Substitutions in a minibinder against an Oceanobacillus DNA gyrase inhibitor

The target was the DNA gyrase inhibitor from Oceanobacillus.

Target sequence: MKLEQISDLPIVYMRRTGAYGEENNQLMARFKHWMTYNNVSKGNLLTDNAVVLGIIWDNPAHVPPEACRYDTALVLSAQQEITDECVQQAILQGGSYAVFTIEHTQEAMNRAWQVIFSELAGAGYQLDETRPILERYMPFMLEKHVCEICLPIQNRI

Starting binder sequence: MSEADRETLERLRGIRRHFSGLEGEAREIAERIAEIILESEDPGSEENQRIVNQLIWLLIMGPESFTEEEIELLREYARR

Backbone model:
Amino acid sequence: MKLEQISDLPIVYMRRTGAYGEENNQLMARFKHWMTYNNVSKGNLLTDNAVVLGIIWDNPAHVPPEACRYDTALVLSAQQEITDECVQQAILQGGSYAVFTIEHTQEAMNRAWQVIFSELAGAGYQLDETRPILERYMPFMLEKHVCEICLPIQNRI
Amino acid sequence: MSEADRETLERLRGIRRHFSGLEGEAREIAERIAEIILESEDPGSEENQRIVNQLIWLLIMGPESFTEEEIELLREYARR
Repeated sequence: MKLEQISDLPIVYMRRTGAYGEENNQLMARFKHWMTYNNVSKGNLLTDNAVVLGIIWDNPAHVPPEACRYDTALVLSAQQEITDECVQQAILQGGSYAVFTIEHTQEAMNRAWQVIFSELAGAGYQLDETRPILERYMPFMLEKHVCEICLPIQNRI
Repeated sequence: MSEADRETLERLRGIRRHFSGLEGEAREIAERIAEIILESEDPGSEENQRIVNQLIWLLIMGPESFTEEEIELLREYARR
């Protein structure tokens, strides 16, 4: 676990509302297709510095499954307007995060979700429930066979 | 050489250093595709830009994020 300050991030994204699970994977697949075939790369958006996020807005322990929001997003590196009815743009609020490096396998990700909240609490941090949890993917992370789960944390006074 | 050609080649060279993170057939396909685009007369074509996008996504999310149809399209390109 490491601490990171993440700046506000301009993003382009797709959203799904519903129970977390297989349908979120389907959204990521639709986002991949859009990124591949709808000419997003004409402005150098998809490069070896690309940052892709899974954005987990809601806690299924406190939010009914049908109301849970999940976004798939690409972080934009510059001011760009993307005019496409399949996607939306926003600024993702930044802040303090506890970052967990996870082996990029389904099994390791499943284990991570079972333990990271108790590890956060054991390290003396509180989750900031006003900001989403992030799954973070980058090309150089695949070379090391890892991805990241970023838990938003409350600033200590 | 067009601006699209230079940009596509630069993107391809940038991601190629990460191909060691792929294993087996996925790595072989990626390296073969890189060779084809580097030798192409029109490396910045829309088709080649889309192929480079697929390679970047392959590096971000791994081969498990692709359907069998999508992998087969990459295989077909790699056979050129």

All complexes were modelled and all binding outcomes predicted from them, with nothing measured.

The first variant, E7→R in helix 1, was predicted to bind more weakly than the starting design, which remained the parent. The glutamate had lain against target N44 and hydrogen-bonded to it, whereas with arginine the binder could not be placed reliably. The longer, oppositely charged side chain may have disturbed that contact in this background.

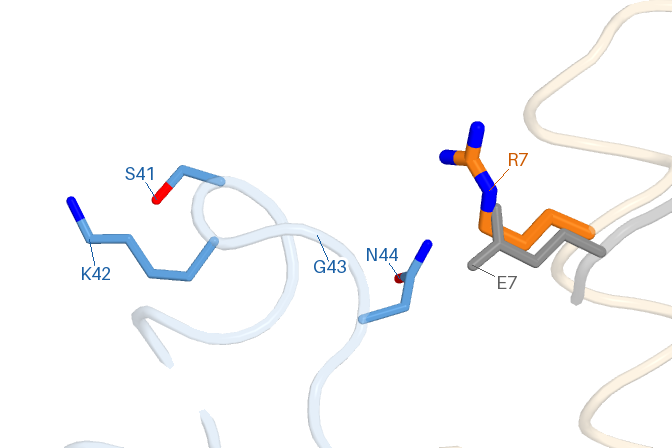
Binder E7→R, with the old side chain in gray, the new one in orange, and target S41, K42, G43 and N44 in blue. Here and below, any dashes link polar atoms that lie close in one sampled model; some don't hold up in repeat predictions, and the text doesn't count them.

Combining Q54→K and I60→L in helix 3 was expected to reduce affinity greatly. Binder Q54 had rested on target T36 and hydrogen-bonded to Y37, while binder I60 sat against the hydrophobic side chains of target V52, Y137 and P139. No dependable pose emerged, and either the new charge or the altered branching could have been responsible.

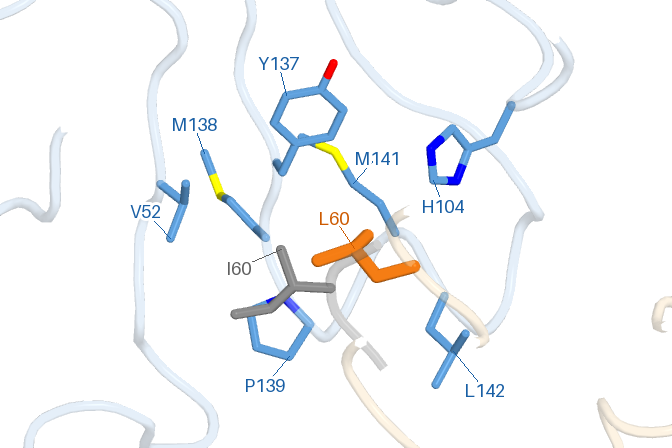
Binder I60→L among target residues including V52, Y137 and P139.

With H18→Y in helix 1 and N53→D in helix 3, the binder was predicted to bind more tightly. The histidine had contacted target F140, and the tyrosine also reached P139, a good partner for an aromatic ring. Binder residue 53 gave up target T36 and a hydrogen bond to the M35 backbone, but kept L46 and met G43. Nearby, binder Q54 gained a hydrogen bond to target T36. The credit could not be divided, and both substitutions passed into the new parent.

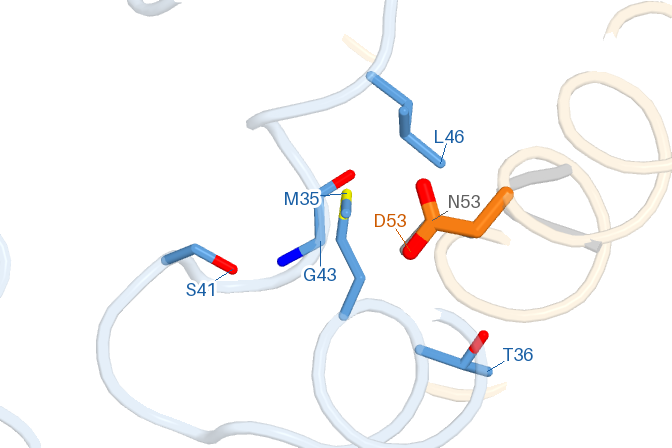
Binder N53→D beside target M35, T36, G43 and L46.

A variant carrying E64→S in the loop after helix 3 and E70→Q in helix 4 was predicted to bind far more weakly. Serine gave up only a glancing contact with target H104, but the neutral glutamine could not keep the salt bridge to target K32. Binder W57 also lost target F31. The missing charge pair seemed the likelier cause, though it was not tested alone.

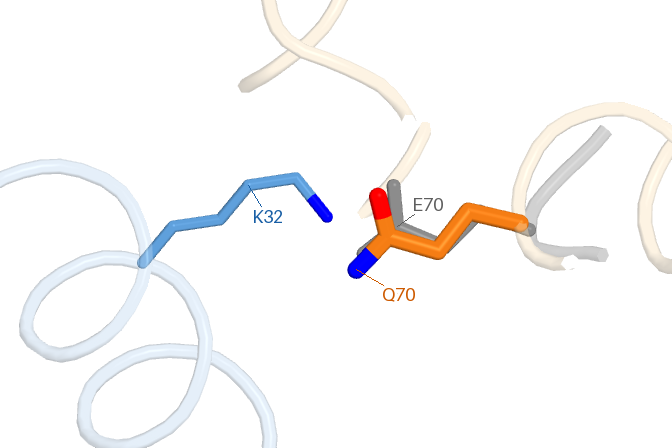
Binder E70→Q beside target K32.

The helix 1 substitution G14→N was expected to reduce affinity. Glycine had only grazed target D48, and asparagine lay directly against it. Since that aspartate already met binder I15 and R17, another side chain may have crowded it.

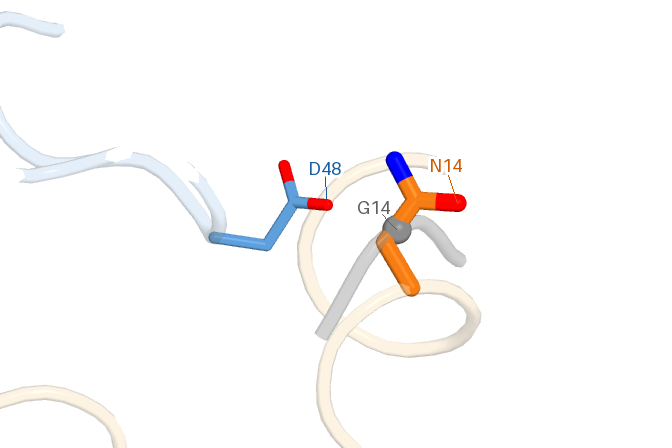
Binder G14→N next to target D48.

G62→E, in the loop after helix 3, gave a variant predicted to bind much more weakly. The glycine had just brushed target L142, and with glutamate the binding mode became uncertain. Perhaps the turn needed glycine's backbone freedom, or there was no room for a charged side chain beside the leucine.

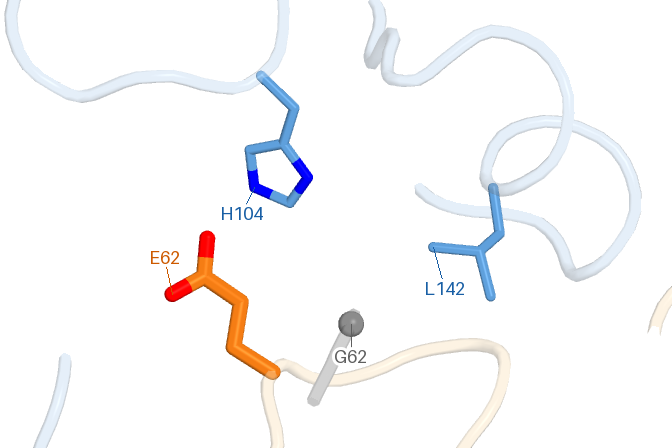
Binder G62→E with target H104 and L142.

Together, G21→R in helix 1 and the loop substitution S65→A were expected to reduce affinity sharply. Where glycine had skimmed the target, arginine lay along its E143 and hydrogen-bonded to the backbone of P139 and L142. Residue 65 of the binder stayed in faint contact with target K32. However, binder Y18 lost target P139 and binder L22 lost target L142, suggesting that the new hydrogen bonds came at the expense of useful packing.

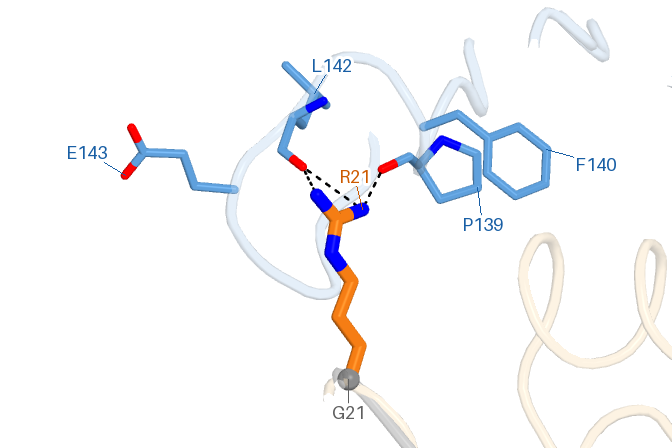
Binder G21→R near target P139, F140, L142 and E143.

The substitution Q54→L in helix 3 was expected to enhance affinity greatly. A hydrogen bond to target T36 gave way to packing against the same residue, plausibly because leucine suited the threonine's methyl group and was easier to bury than an amide. Farther away, binder Y18 reached target M141 and the backbone of binder L59 and I60 hydrogen-bonded to target H145, although binder L22 left target L142. Better overall seating may therefore have contributed. This variant became the parent, now carrying Y18, D53 and L54.

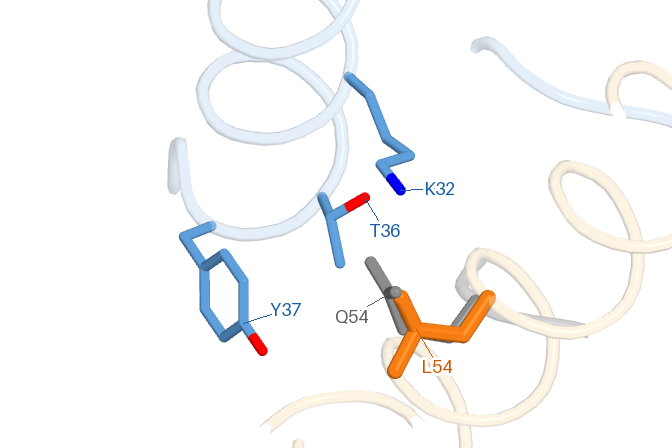
Binder Q54→L with target K32, T36 and Y37.

Pairing Y18→K in helix 1 with W57→L in helix 3 produced a variant predicted to bind more weakly. The tryptophan had spanned target M28, F31, K32, M35, L46 and V52, of which the smaller leucine kept only K32, M35 and L46. The lysine retained target P139 but traded F140 and M141 for a salt bridge to D48 and a hydrogen bond to N49. The binder shifted, and its R17 lost its own bridge to target D48. The new contacts apparently did not make up for the two aromatic side chains.

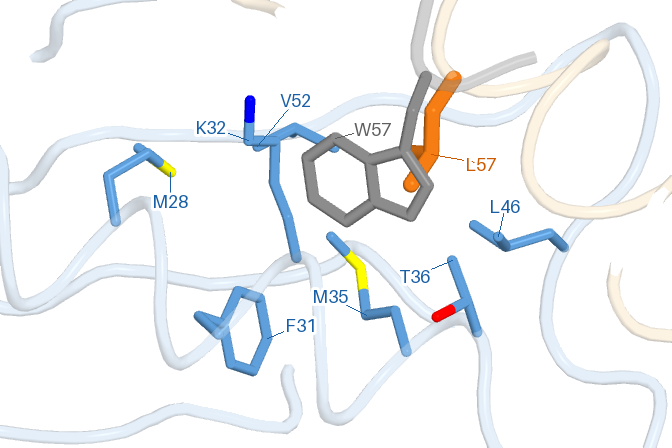
Binder W57→L amid target residues including M28, F31, M35, L46 and V52.

In the loop before helix 4, F66→Y was expected to reduce affinity substantially. Both rings made only marginal contact with target K32, so the local contacts did not explain the result. Elsewhere, binder L22 and D53 gained contacts, while binder E7, Y18 and W57 lost their packing against target N44, M141 and F31, respectively. The added hydroxyl may have acted indirectly through the loop.

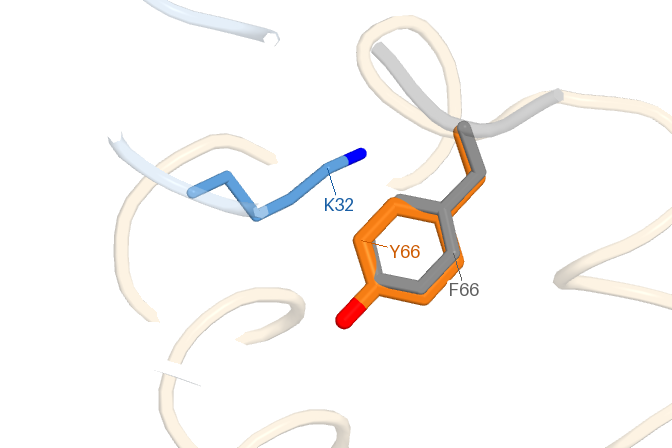
Binder F66→Y alongside target K32.

The variant with I15→V in helix 1 and M61→A in helix 3 was predicted to bind far more weakly. The isoleucine had leaned on target D48, and the methionine on the rings of target H104 and Y137. With both shortened, the complex could not be modelled with confidence, presumably because packing was lost at one site or both.

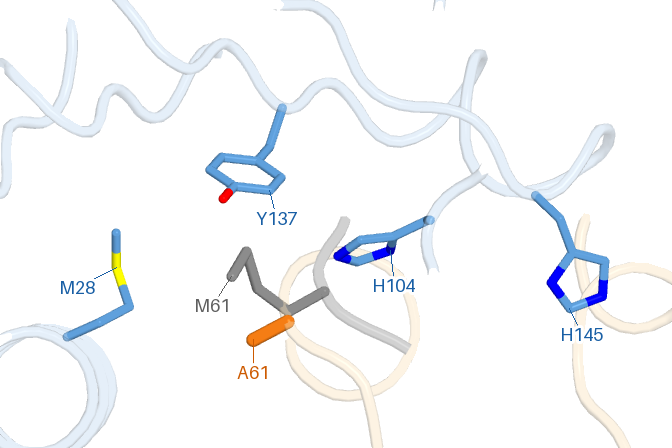
Binder M61→A with target M28, H104, Y137 and H145.

The reversion D53→N together with M61→Y, both in helix 3, was expected to reduce affinity markedly. The asparagine hydrogen-bonded to target N39 and the T36 backbone, and the tyrosine added target M28 to H104 and Y137. Yet binder Y18 lost target M141, binder W57 lost target F31, and binder L59 lost its hydrogen bond to target H145. The local gains may have pulled the rest of the interface out of register.

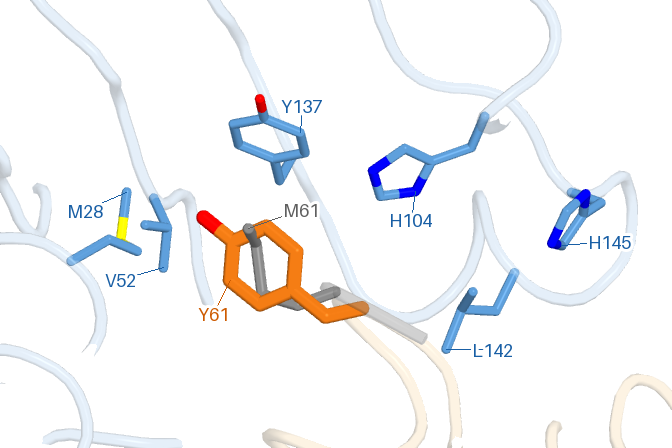
Binder M61→Y among target residues including M28, H104 and Y137.

With E7→R in helix 1 and R50→H in helix 3, predicted affinity was essentially unchanged, and the parent was retained. Binder R7 preserved the hydrogen bond and packing with target N44, so glutamate was evidently not indispensable there. The histidine kept target T36 and Y37 and added a hydrogen bond to the T36 backbone, while binder W57 lost target F31 and L46. Gains and losses may have cancelled.

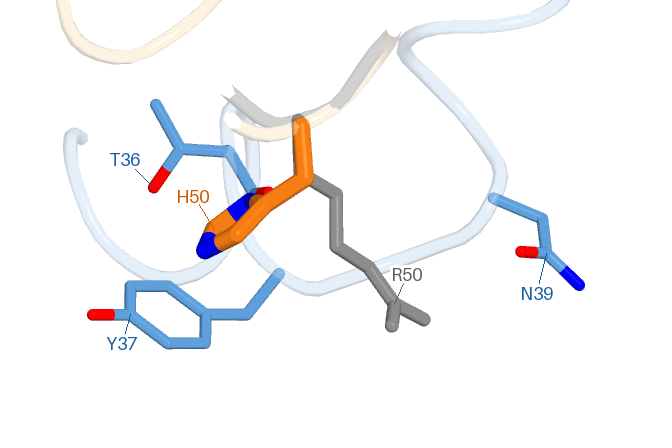
Binder R50→H beside target T36, Y37 and N39.

The I60→Q variant, altered in helix 3, was predicted to bind much more weakly. Isoleucine had nestled against target V52, Y137 and P139, with its backbone hydrogen-bonded to H145. Glutamine yielded no trustworthy pose, probably because a polar amide was costly to bury in this hydrophobic patch.

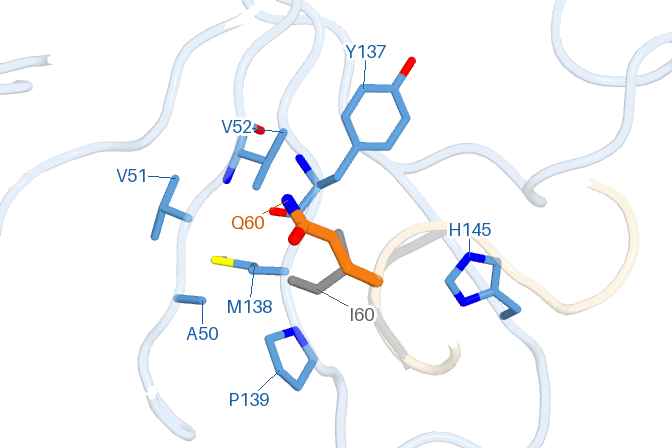
Binder I60→Q, overlaid on the parent's pose, with target residues including V52, Y137, P139 and H145.

Two helix 1 substitutions, R11→M and R17→H, were expected to reduce affinity severely. Binder R11 had hydrogen-bonded to target N44 and the L46 backbone, and binder R17 had formed a salt bridge with target D48. The variant's placement was unreliable. Methionine cannot donate such bonds and histidine is short and mostly neutral, so either substitution could have loosened this polar edge.

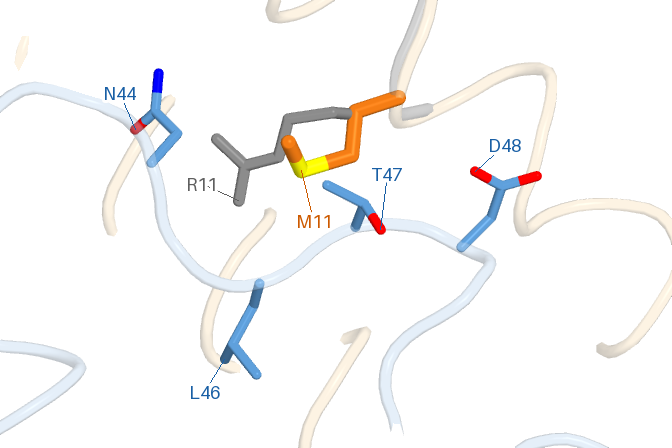
Binder R11→M, overlaid on the parent's pose, with target N44, L46, T47 and D48.

A variant combining S20→W in helix 1 with M61→I in helix 3 was predicted to bind much more weakly. The serine had made no lasting contact, and the tryptophan reached target E143. The isoleucine lay against target K32 in place of the methionine's partners, H104 and Y137. Binder L59 and I60 both lost their backbone hydrogen bonds to target H145, and binder Y18 lost target M141, suggesting that the end of helix 3 and the neighboring interface had been unsettled.

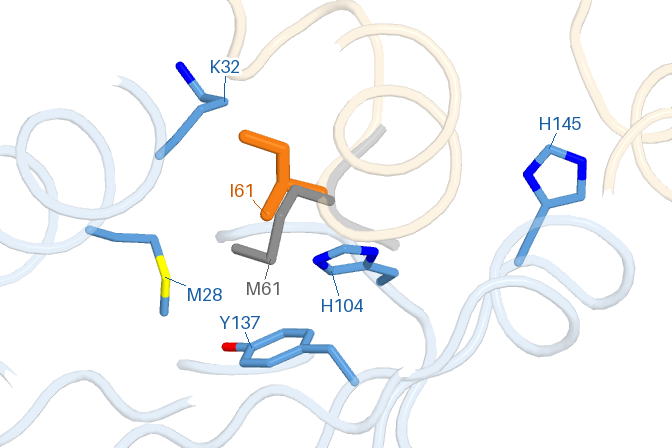
Binder M61→I with target M28, K32, H104, Y137 and H145.

When L54→F in helix 3 accompanied G62→T in the following loop, the binder was predicted to bind far more weakly. The leucine had rested on target T36 and the glycine had scarcely reached target H145. No convincing pose was found for the variant. The ring may have been too bulky, but the earlier G62→E result made the loss of glycine a suspect too.

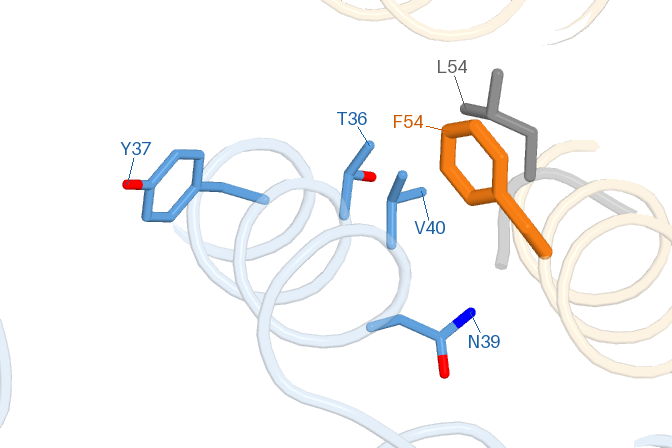
Binder L54→F near target T36, Y37, N39 and V40.

S20→G in helix 1 with E46→K in helix 3 was expected to reduce affinity. Binder residue 20 had no persistent target contact in either form, and the lysine lost only a faint one with target N39, which explained little. Binder Y18 did lose target M141, and binder L59 its hydrogen bond to target H145, hinting at an indirect effect such as a more flexible helix 1.

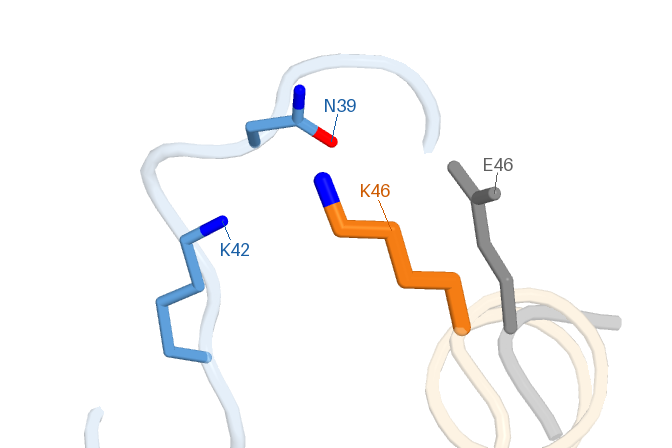
Binder E46→K with target N39 and K42.

The pair R11→A in helix 1 and I56→L in helix 3 was expected to reduce affinity greatly. Alanine gave up the arginine's hydrogen bonds to target N44 and the L46 backbone, while leucine kept target L46 and T47 and added P139. Binder L22 and L59 met target L142, but binder E7 lost its packing on target N44, and the contacts of binder Y18 with target M141 and binder L59 with target H145 disappeared. The missing arginine was the more obvious suspect, though neither substitution was tested alone.

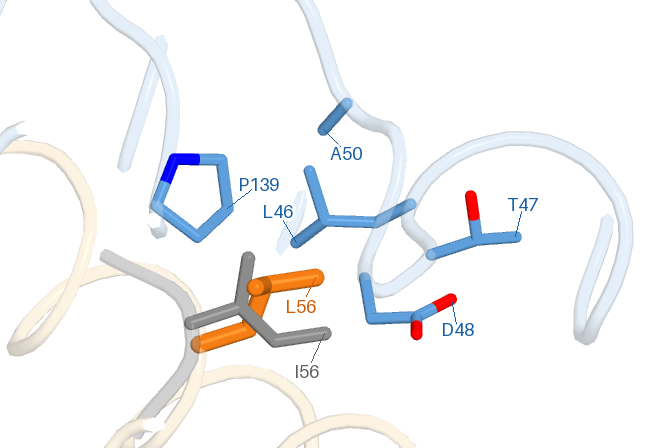
Binder I56→L among target L46, T47, D48, A50 and P139.

The best design overall carried H18→Y, N53→D and Q54→L. It had a confidently modelled interface and was predicted to bind far more tightly than the starting design.

Final binder sequence: MSEADRETLERLRGIRRYFSGLEGEAREIAERIAEIILESEDPGSEENQRIVDLLIWLLIMGPESFTEEEIELLREYARR

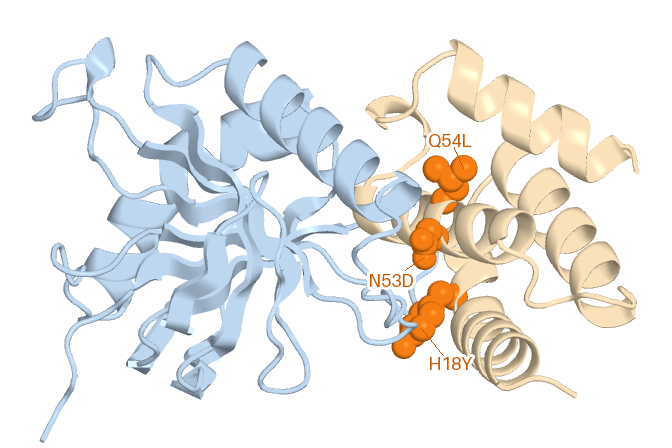
The final complex, with the target in pale blue, the binder in pale orange, and the side chains that differ from the start as orange spheres.

The predictions favored a binder that presented a hydrophobic face on helix 3. Binder W57 spread across target M28, F31, M35, L46 and V52, binder I60 fitted against target V52, Y137 and P139, and binder M61 lay on target H104 and Y137. Leucine at binder position 54, against target T36, gave the clearest single gain, while polar glutamine at 60 was strongly disfavored. Variants with a smaller residue at 57, leucine at 60, lysine or phenylalanine at 54, or alanine, tyrosine or isoleucine at 61 were all predicted to bind more weakly, although each carried a second substitution.

Around that core, the favored designs had an aromatic binder Y18 over target P139, F140 and M141, introduced together with binder D53 beside target L46. They also kept polar anchors, with binder R11 hydrogen-bonded to target N44 and the L46 backbone, binder R17 paired with target D48, and binder E70 paired with target K32. The predictions argued against replacing the binder's glycines at 14 and 62 or adding a hydroxyl to its F66, even though these residues hardly met the target. They likewise disfavored new local contacts that came at the cost of packing elsewhere or of the backbone hydrogen bonds to target H145.